# Antibody Fv variants against a Streptomyces DUF6299 domain-containing protein

Target sequence (residues cited without a prefix): MLCAAPGPAAAAPGESITVDPTGKVAEDGTVTLSGTYRCTRAAGPVFITSSISQSRLDTRRSIGSSQALCDGAEHRWENTGKAPSNSVKPGKANVEATLMELRLTKGLPLPFFHAAQRQDVALSKG

Starting Fv (H: heavy, L: light, each numbered sequentially): VH: QVQLVQSGAEVKKPGASVKVSCKAFGYTFTDRPIHWVRQAPGQGLEWVGWISPSNGYTRYAQKFQGRVTMTRDTSISTAYMELSRLRSDDTAVYYCARGSKREPKVIDSWGQGTMVTVSS VL: DIQMTQSPSSVSASVGDRVTIACQASQYILNLLNWYQQRPGKAPQLLIYKASTLQSGVPSRFSGSGSGTDFTLTINSLQPEDFATYYCQQQVNMVYTFGGGTKLEIK

Here is the predicted structure of the unmutated complex.
């Protein structure tokens, strides 16, 4: 399932997420992605989620998540995740990163997206 | 090695103010939030607030809003908490503490604590 | 505001026992709950984050479980150094809340 690369993210003023142009894939299949983010004014927890795809025939894979500090300052993010059976290889990959708030309303978490970016990334062995 | 070193114990009279310092070692001071947590003698932990060292953004517990000010000096990697209009029930150990890198709301390192005693 | 209720407030147990400490949130907090240990006269130390993930260097006799509103900390084969007070803490919003603490006394 492929998502079209978004145009400029429809982020609130002062909010953003970026993806570094390089990432890493280790011999054991561990993928490391990174970038920067900025967010403000969250009512619930905000997560930095990331995913990777290397071809239209390949399933987009979730690569970890981490929690954002939405203080209005720029911070770095780094997500790691293990892909099975060397299914991720060095070379070009499309990365999507999002800042997603889970708003807890009457016991149901509803997603609110603060920012998103898709970025082609060069994965190096390491 | 990560270390948060706090200023020494203080004795104050009601109505006064106290300013506690917390110097950070062993990491990039501006990368992580600094929390302040207090503990009255024999009691549990009570969150006071936090500061982002990079831009000075703060968030305080409602109970302390209007009486607490958190600041920092990035040139010396030091955070400060000032509590004004002190009352006897402000007597407590005050800790500074650092948020984790990937989970900044998780406190992964604590200072040694600063005893603040408020007595007439 | 999210209130965190710990139980029991204190527990006495012998070395080697299995001890379970409960923490209940007043509303749904996902798995965003942390556990801290505080030995007498010392600053707290992180034990577990995100309900069940052990902090580096924490012995495997400690474990955490739960999600939503009900969480537990379990100590298997209690050791003398585990004599301490244990606090839970929610991290779901920008206002941090601790439980009232559970004092573990070894008898």
């Amino acid at each position: 399932m492929l998502c079209a690369a978004p145009g400029p993210a429809a982020a609130a003023p002062g909010e953003s997420i970026t993806v570094d142009p390089t990432g890493k894939v280790a011999e054991d299949g561990t993928v490391t992605l990174s970038g920067t983010y900025r967010c403000t004014r969250a009512a619930g927890p905000v997560f930095i989620t990331s995913s990777i795809s290397q071809s239209r025939l390949d399933t987009r894979r979730s690569i970890g998540s981490s929690q954002a500090l939405c203080d209005g300052a720029e911070h770095r993010w780094e997500n790691t995740g293990k892909a099975p059976s060397n299914s991720v290889k060095p070379g070009k990959a499309n990365v999507e990163a999002t800042l997603m708030e889970l708003r807890l309303t009457k016991g149901l978490p509803l997603p609110f997206f603060h920012a998103a970016q898709r970025q082609d990334v060069a994965l190096s062995k390491g | 090695q990560v270390q948060l070193v706090q200023s020494g114990a203080e004795v104050k009279k009601p109505g006064a103010s106290v300013k506690v310092s917390c110097k950070a070692f062993g990491y990039t001071f501006t990368d992580r939030p600094i929390h302040w947590v207090r503990q009255a003698p024999g009691q549990g932990l009570e969150w006071v607030g936090w500061i982002s060292p990079s831009n000075g953004y703060t968030r305080y517990a409602q109970k302390f809003q209007g009486r607490v000010t958190m600041t920092r000096d990035t040139s010396i990697s030091t955070a400060y908490m000032e509590l004004s209009r002190l009352r006897s029930d402000d007597t407590a150990v005050y800790y500074c503490a650092r948020g984790s890198k990937r989970e900044p709301k998780v406190i992964d390192s604590w200072g040694q604590g600063t005893m603040v005693t408020v007595s007439s | 505001d999210i209130q965190m209720t710990q139980s029991p407030s204190s527990v006495s147990a012998s070395v080697g026992d299995r001890v379970t400490i409960a923490c209940q949130a007043s509303q749904y907090i996902l798995n965003l709950l942390n556990w801290y240990q505080q030995r007498p006269g010392k600053a707290p130390q992180l034990l577990i984050y995100k309900a069940s993930t052990l902090q580096s260097g924490v012995p495997s006799r400690f474990s955490g479980s739960g999600s939503g509103t009900d969480f537990t900390l379990t100590i298997n084969s209690l050791q003398p150094e585990d004599f301490a007070t244990y606090y839970c803490q929610q991290q779901v919003n920008m206002v941090y809340t601790f439980g009232g603490g559970t004092k573990l006394e070894i008898k």

All structures and binding effects here were predicted rather than measured, so experiments might show something different.

## CDR-H3 near Gln67 and Glu78

Trial 1 made the change H:p.Lys105Val in CDR-H3, where the lysine only grazed Pro45 and Gln67. For this variant, the interface was predicted to bind better, and it became the running best. The valine packed against the strand residue Gln67, H:Glu103 gained a hydrogen bond to the Gln67 backbone, and L:Leu30 and L:Leu32 reached Leu102 and Phe47, respectively. A compact, uncharged side chain probably let the loop settle closer.

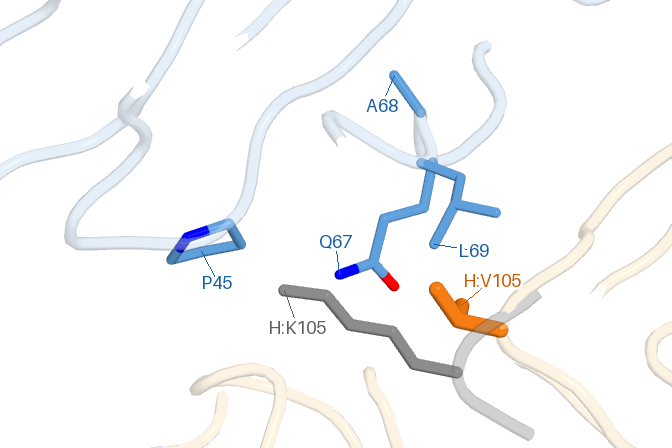
H:p.Lys105Val with Pro45, Gln67, Ala68 and Leu69, showing the old side chain in gray, the new one in orange and target residues in blue. Dashes in these pictures mark polar contacts in a single prediction; a bond that most other predictions lack is treated as absent in the text.

Trial 2, H:p.Arg102Lys, replaced an arginine that formed a salt bridge with Glu78. For this binder, the change was modelled as binding-neutral and was not kept. The lysine merely brushed Ser66, Gln67 and Glu78, suggesting that the bridge had contributed little.

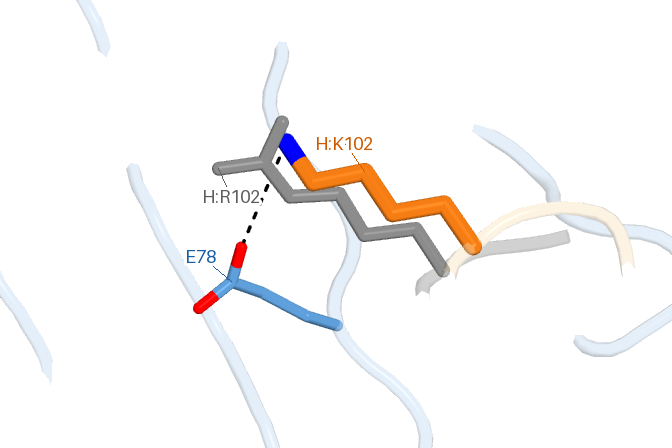
H:p.Arg102Lys beside Glu78.

## CDR-H1, CDR-H2 and CDR-L3

Trial 3 applied H:p.Pro33Ala + H:p.Ser52Ile. The CDR-H1 proline rested on Leu69, while the CDR-H2 serine packed against and hydrogen-bonded to Asp71 in the same target loop. Predicted engagement was greatly reduced relative to the running best, and the pair was dropped. The variant could not be placed reliably on the target. Isoleucine lacks a hydroxyl for Asp71 and alanine offers Leu69 less surface, so either could have been responsible.

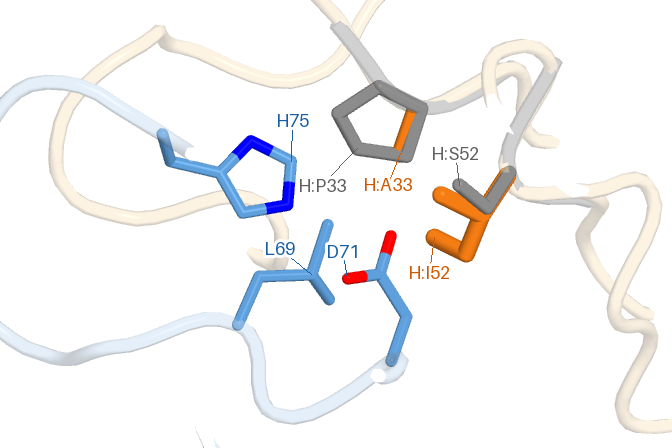
H:p.Pro33Ala + H:p.Ser52Ile overlaid on the earlier design's pose, with Leu69, Asp71 and His75.

Trial 4, L:p.Met94Ser, shortened a CDR-L3 residue that had no consistent target contact. Modelled engagement remained steady, and the methionine stayed. The serine skimmed Ala43 and L:Val92 gained packing against Leu104, while H:Glu103 lost its bond to Gln67. The position apparently mattered little in this background.

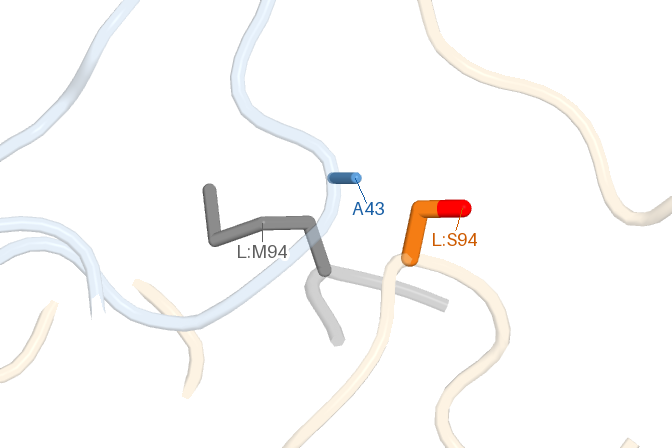
L:p.Met94Ser near Ala43, with the old binder overlaid on the new pose.

Trial 5 combined H:p.Ser54Ala + L:p.Gln91Gly. The CDR-H2 serine lay just within reach of Ala73, and the CDR-L3 glutamine hydrogen-bonded to Gln67 through backbone and side chain. The variant was predicted to bind better, and both changes were carried forward. H:Ala54 remained marginal, and L:Gly91 made no lasting contact. L:Leu30 and L:Val92 gained packing against Leu104 and H:Arg102 bonded to the Glu78 backbone, while H:Glu103 lost its Gln67 bond and L:Leu32 left Phe47. Glycine may have allowed the interface to resettle, but neither change was tested alone.

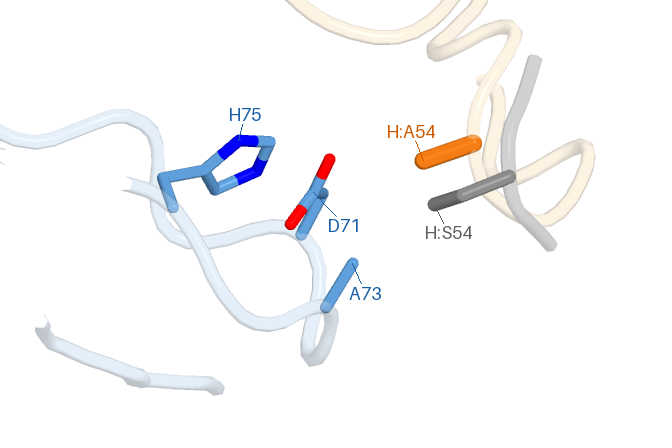
H:p.Ser54Ala with Asp71, Ala73 and His75.

## The stretch from Gln67 to Ala73

Trial 6, H:p.Pro104Trp, replaced a CDR-H3 proline lying against Gln67 and Leu69. The change was computed to be unfavorable for binding and was discarded. Tryptophan packed along Gln67, Ala68 and Leu69 and hydrogen-bonded to Gln67 and the Ala68 backbone. These added contacts did not explain the result; proline's restraint of the loop may have mattered more.

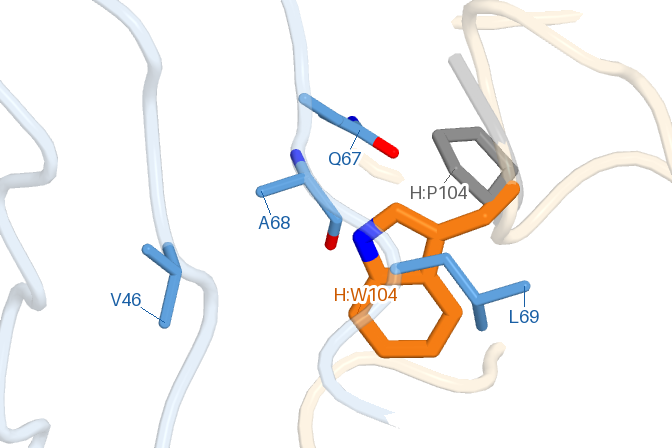
H:p.Pro104Trp with Val46, Gln67, Ala68 and Leu69.

Trial 7, H:p.Tyr57Asn, exchanged a CDR-H2 tyrosine that leaned on Asp71. The resulting interface was predicted to bind better, making this the running best. Asparagine hydrogen-bonded to the Asp71 backbone, although H:Trp50 lost its Leu69 packing and H:Arg102 its bonds to the Gln67 and Glu78 backbones. A small amide plausibly suited this polar part of the loop better than an aromatic ring.

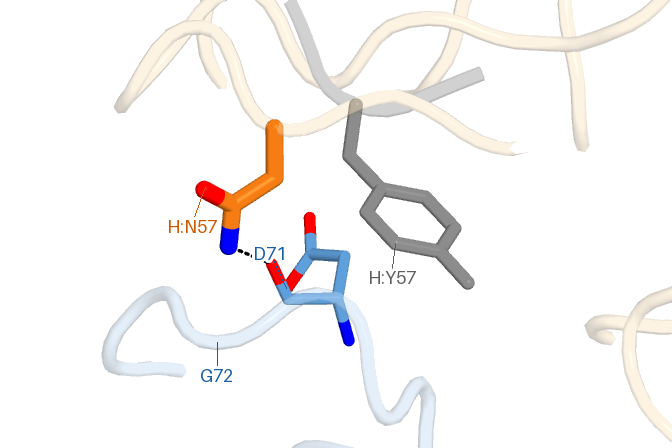
H:p.Tyr57Asn beside Asp71 and Gly72.

Trial 8, H:p.Ser52Asn, changed only the serine that bonded to Asp71. For this binder, the change was predicted to hinder binding severely, so serine stayed. The asparagine bonded to both the side chain and backbone of Asp71, but H:Asn55 lost its own bond to that backbone. The larger residue probably disturbed a closely fitted network.

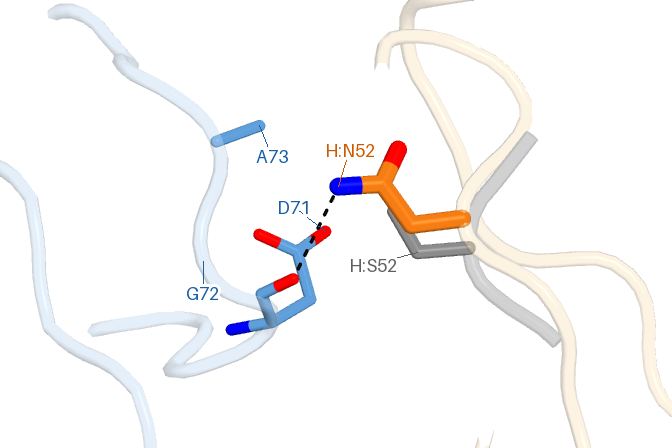
H:p.Ser52Asn with Asp71, Gly72 and Ala73.

## CDR-H2 and CDR-L3 at the target's loops

Trial 9 introduced H:p.Trp50Lys + L:p.Asn93Trp. The CDR-H2 tryptophan packed against Asp71, and the CDR-L3 asparagine against Ala43. Computed engagement fell far below that of the running best, and neither change was kept. No dependable bound arrangement emerged. Lysine might have complemented the charge of Asp71, but lost aromatic support, new bulk near Ala43 or both may have outweighed any attraction.

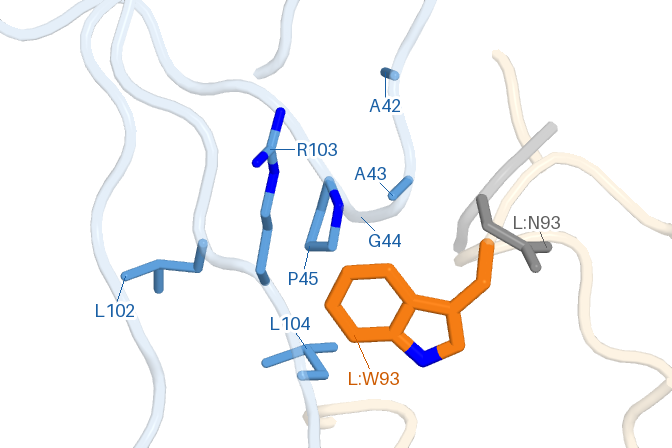
L:p.Asn93Trp overlaid on the earlier design's pose, with Ala42 to Pro45 and Leu102 to Leu104.

Trial 10 paired H:p.Ser52Asn + L:p.Val92Thr, altering the serine at Asp71 and a CDR-L3 valine that contacted Pro45 and Leu104. Predicted engagement faded sharply, and the pair was set aside. The binding pose was too uncertain to read. Because the asparagine alone had already been costly, the threonine's effect could not be judged.

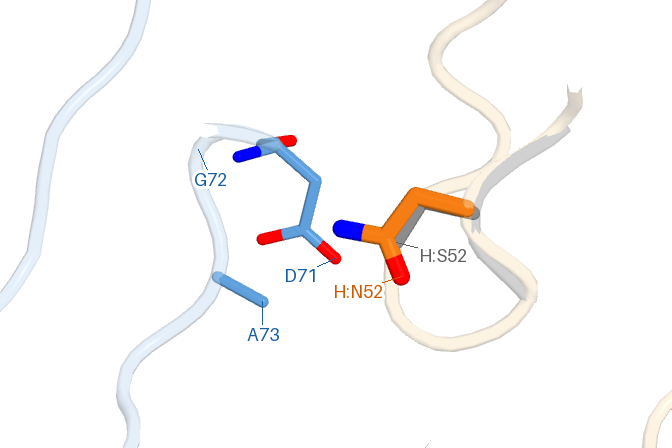
H:p.Ser52Asn overlaid on the earlier design's pose, with Asp71, Gly72 and Ala73.

Trial 11, H:p.Ser52Tyr, put an aromatic residue in place of the same Asp71 partner. The variant was predicted to bind far worse and was dropped. It too lacked a trustworthy pose. Tyrosine retains a hydroxyl but holds it much farther from the backbone, so the site probably required small size as well as hydrogen bonding.

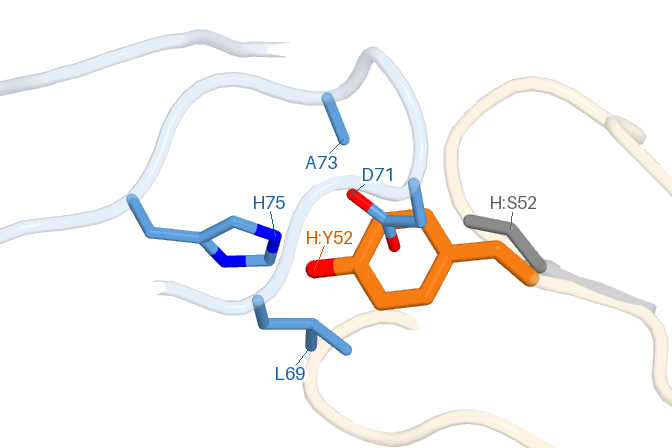
H:p.Ser52Tyr overlaid on the earlier design's pose, with Leu69, Asp71, Ala73 and His75.

## The light chain and CDR-H3 around Pro45, Leu69 and Leu104

Trial 12 made H:p.Lys101Glu + L:p.Leu30Trp. The CDR-H3 lysine scarcely reached Leu69, while the CDR-L1 leucine lay on the strand residues Phe47 and Leu104. The pair was modelled as favorable for binding and entered the running best. H:Glu101 had no stable contact, whereas L:Trp30 spread across Pro45, Leu102, Leu104 and Pro109. The H:Asp31 backbone bonded to His75, H:Pro33 met Asp71, and H:Val105 took over Gln67 packing from H:Pro104. A broad ring plausibly suited the hydrophobic patch, though the charge reversal could also have contributed.

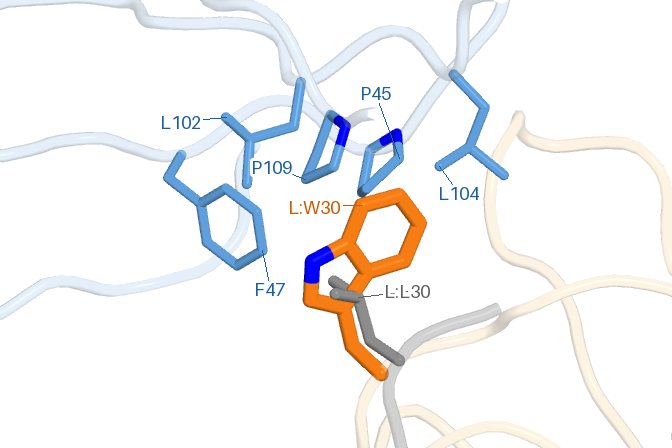
L:p.Leu30Trp with Pro45, Phe47, Leu102, Leu104 and Pro109.

Trial 13, H:p.Pro104Asn, replaced the proline, which now rested on Leu69. For this variant, the interface was expected to bind worse, and proline was retained. Asparagine hydrogen-bonded to Tyr37 and the Gln67 backbone and packed against Ala68 and Leu69, but H:Pro33 came away from Asp71 and H:Val105 from Leu69. As with tryptophan here, new bonds seemingly could not replace the loop shape set by proline.

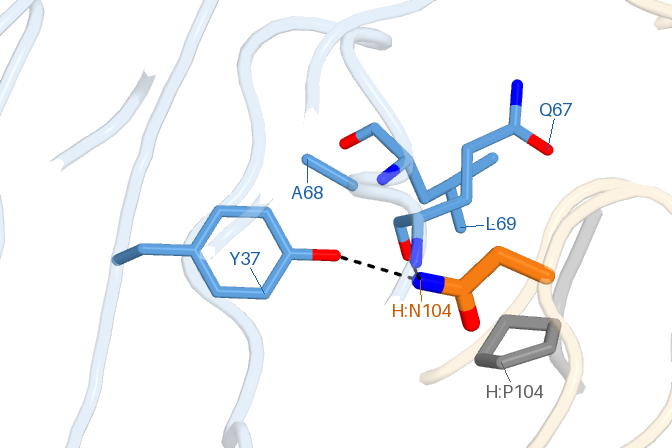
H:p.Pro104Asn with Tyr37, Gln67, Ala68 and Leu69.

Trial 14, L:p.Asn93Tyr, enlarged a residue by then in only faint contact with Ala42, Ala43 and Gly44. The change was predicted to hinder binding and was not adopted. Tyrosine covered Ala43, Gly44 and Pro45, and H:Pro104 gained packing against Gln67 and Ala68. However, the contacts of H:Asp31 with His75, H:Pro33 with Asp71 and H:Val105 with Gln67 disappeared. Bulk against this loop may have shifted the heavy chain's seating.

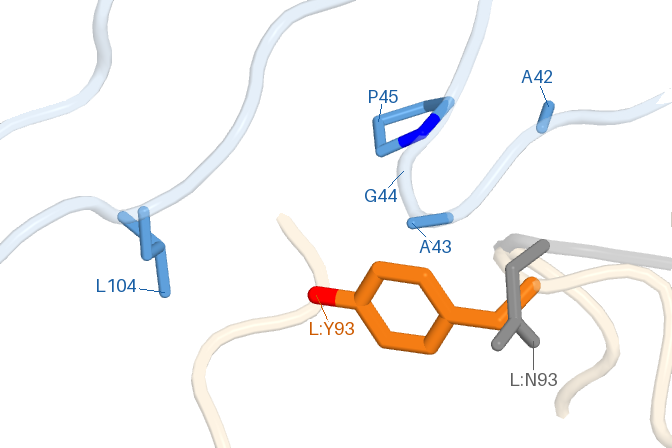
L:p.Asn93Tyr with Ala42, Ala43, Gly44, Pro45 and Leu104.

Trial 15, L:p.Tyr28Arg, swapped a CDR-L1 tyrosine that sat against Leu104. Predicted engagement was comparable to the running best, which stayed unchanged. Arginine packed against Leu104 and Pro109, its long aliphatic stem probably standing in for the ring.

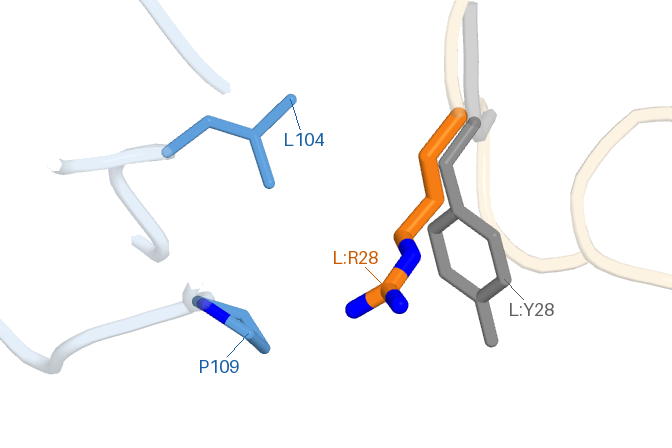
L:p.Tyr28Arg beside Leu104 and Pro109.

Trial 16, L:p.Met94Asn, replaced the methionine, which had by now come to rest on Leu69. Modelled engagement weakened, and the change was left out. Asparagine only grazed Cys70, and H:Pro33 lost its Asp71 packing. Serine had been tolerated when the methionine had no steady partner, so the cost here likely reflected loss of the hydrophobic contact acquired since.

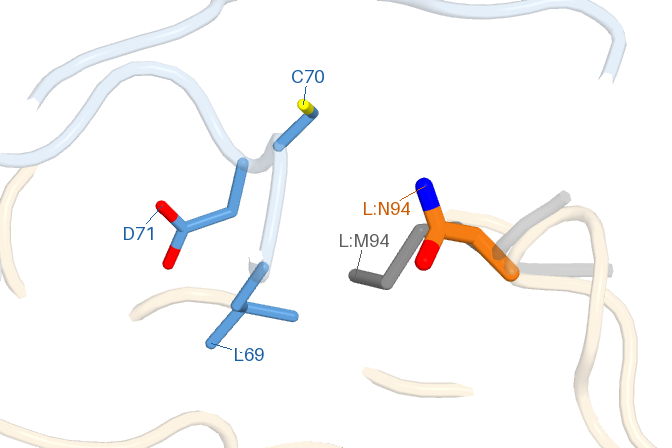
L:p.Met94Asn with Leu69, Cys70 and Asp71.

Trial 17 combined H:p.Val105Asn + L:p.Val92Ala. H:Val105 packed against Gln67 and Leu69, while L:Val92 lightly touched Gly44, Pro45 and Gln67. The variant was predicted to bind far worse and was not kept. H:Asn105 held Gln67 but lost Leu69, and L:Ala92 kept the same faint contacts. H:Arg102 gained packing against Glu78, but the links from H:Asp31 to His75, H:Pro33 to Asp71 and H:Asn55 to Gly72 were lost. A polar amide beside Leu69 was a plausible cause, although the changes were not separated.

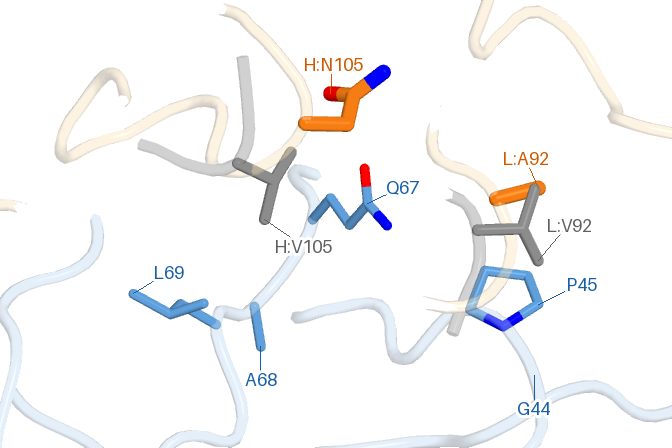
H:p.Val105Asn + L:p.Val92Ala with Gly44, Pro45, Gln67, Ala68 and Leu69.

## The whole interface

The overall best design came from trial 12 and carried H:p.Ser54Ala + H:p.Tyr57Asn + H:p.Lys101Glu + H:p.Lys105Val + L:p.Leu30Trp + L:p.Gln91Gly. It was predicted to bind far better than the start, with a confidently modelled interface.

Its sequence: VH: QVQLVQSGAEVKKPGASVKVSCKAFGYTFTDRPIHWVRQAPGQGLEWVGWISPANGNTRYAQKFQGRVTMTRDTSISTAYMELSRLRSDDTAVYYCARGSEREPVVIDSWGQGTMVTVSS VL: DIQMTQSPSSVSASVGDRVTIACQASQYIWNLLNWYQQRPGKAPQLLIYKASTLQSGVPSRFSGSGSGTDFTLTINSLQPEDFATYYCQQGVNMVYTFGGGTKLEIK

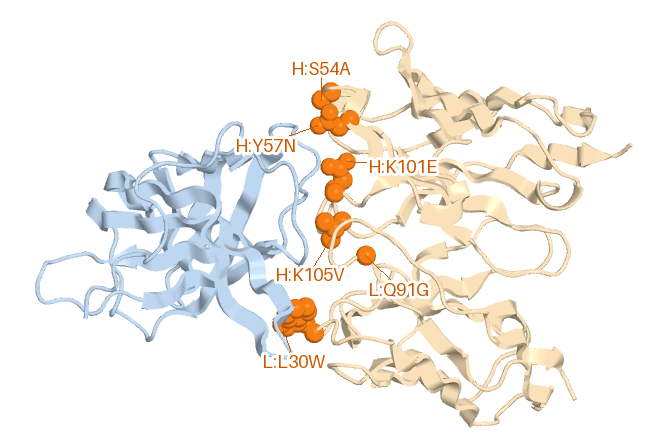
The whole final complex, with the target in pale blue, the binder in pale orange and side chains that differ from the start as orange spheres.

At the Asp71 loop, the predictions favored small hydrogen-bonding residues: H:Ser52 for the carboxylate, and H:Asn55 and H:Asn57 for the backbone, with H:Trp50 packed alongside. Around Gln67 and Leu69, they favored nonpolar side chains, namely H:Pro104, H:Val105 and L:Met94, accompanied by H:Pro33. On the patch formed by Pro45, Leu102, Leu104 and Pro109, the preferred design placed the large aromatic L:Trp30, tested only together with H:Glu101, while nearby L:Tyr28 could be exchanged for arginine.

The predictions argued against enlarging H:Ser52, replacing H:Pro104, putting an aromatic ring in place of L:Asn93, or making the residues packed against Leu69 polar. Added contacts at a changed residue often failed to improve predicted binding when neighboring residues lost theirs.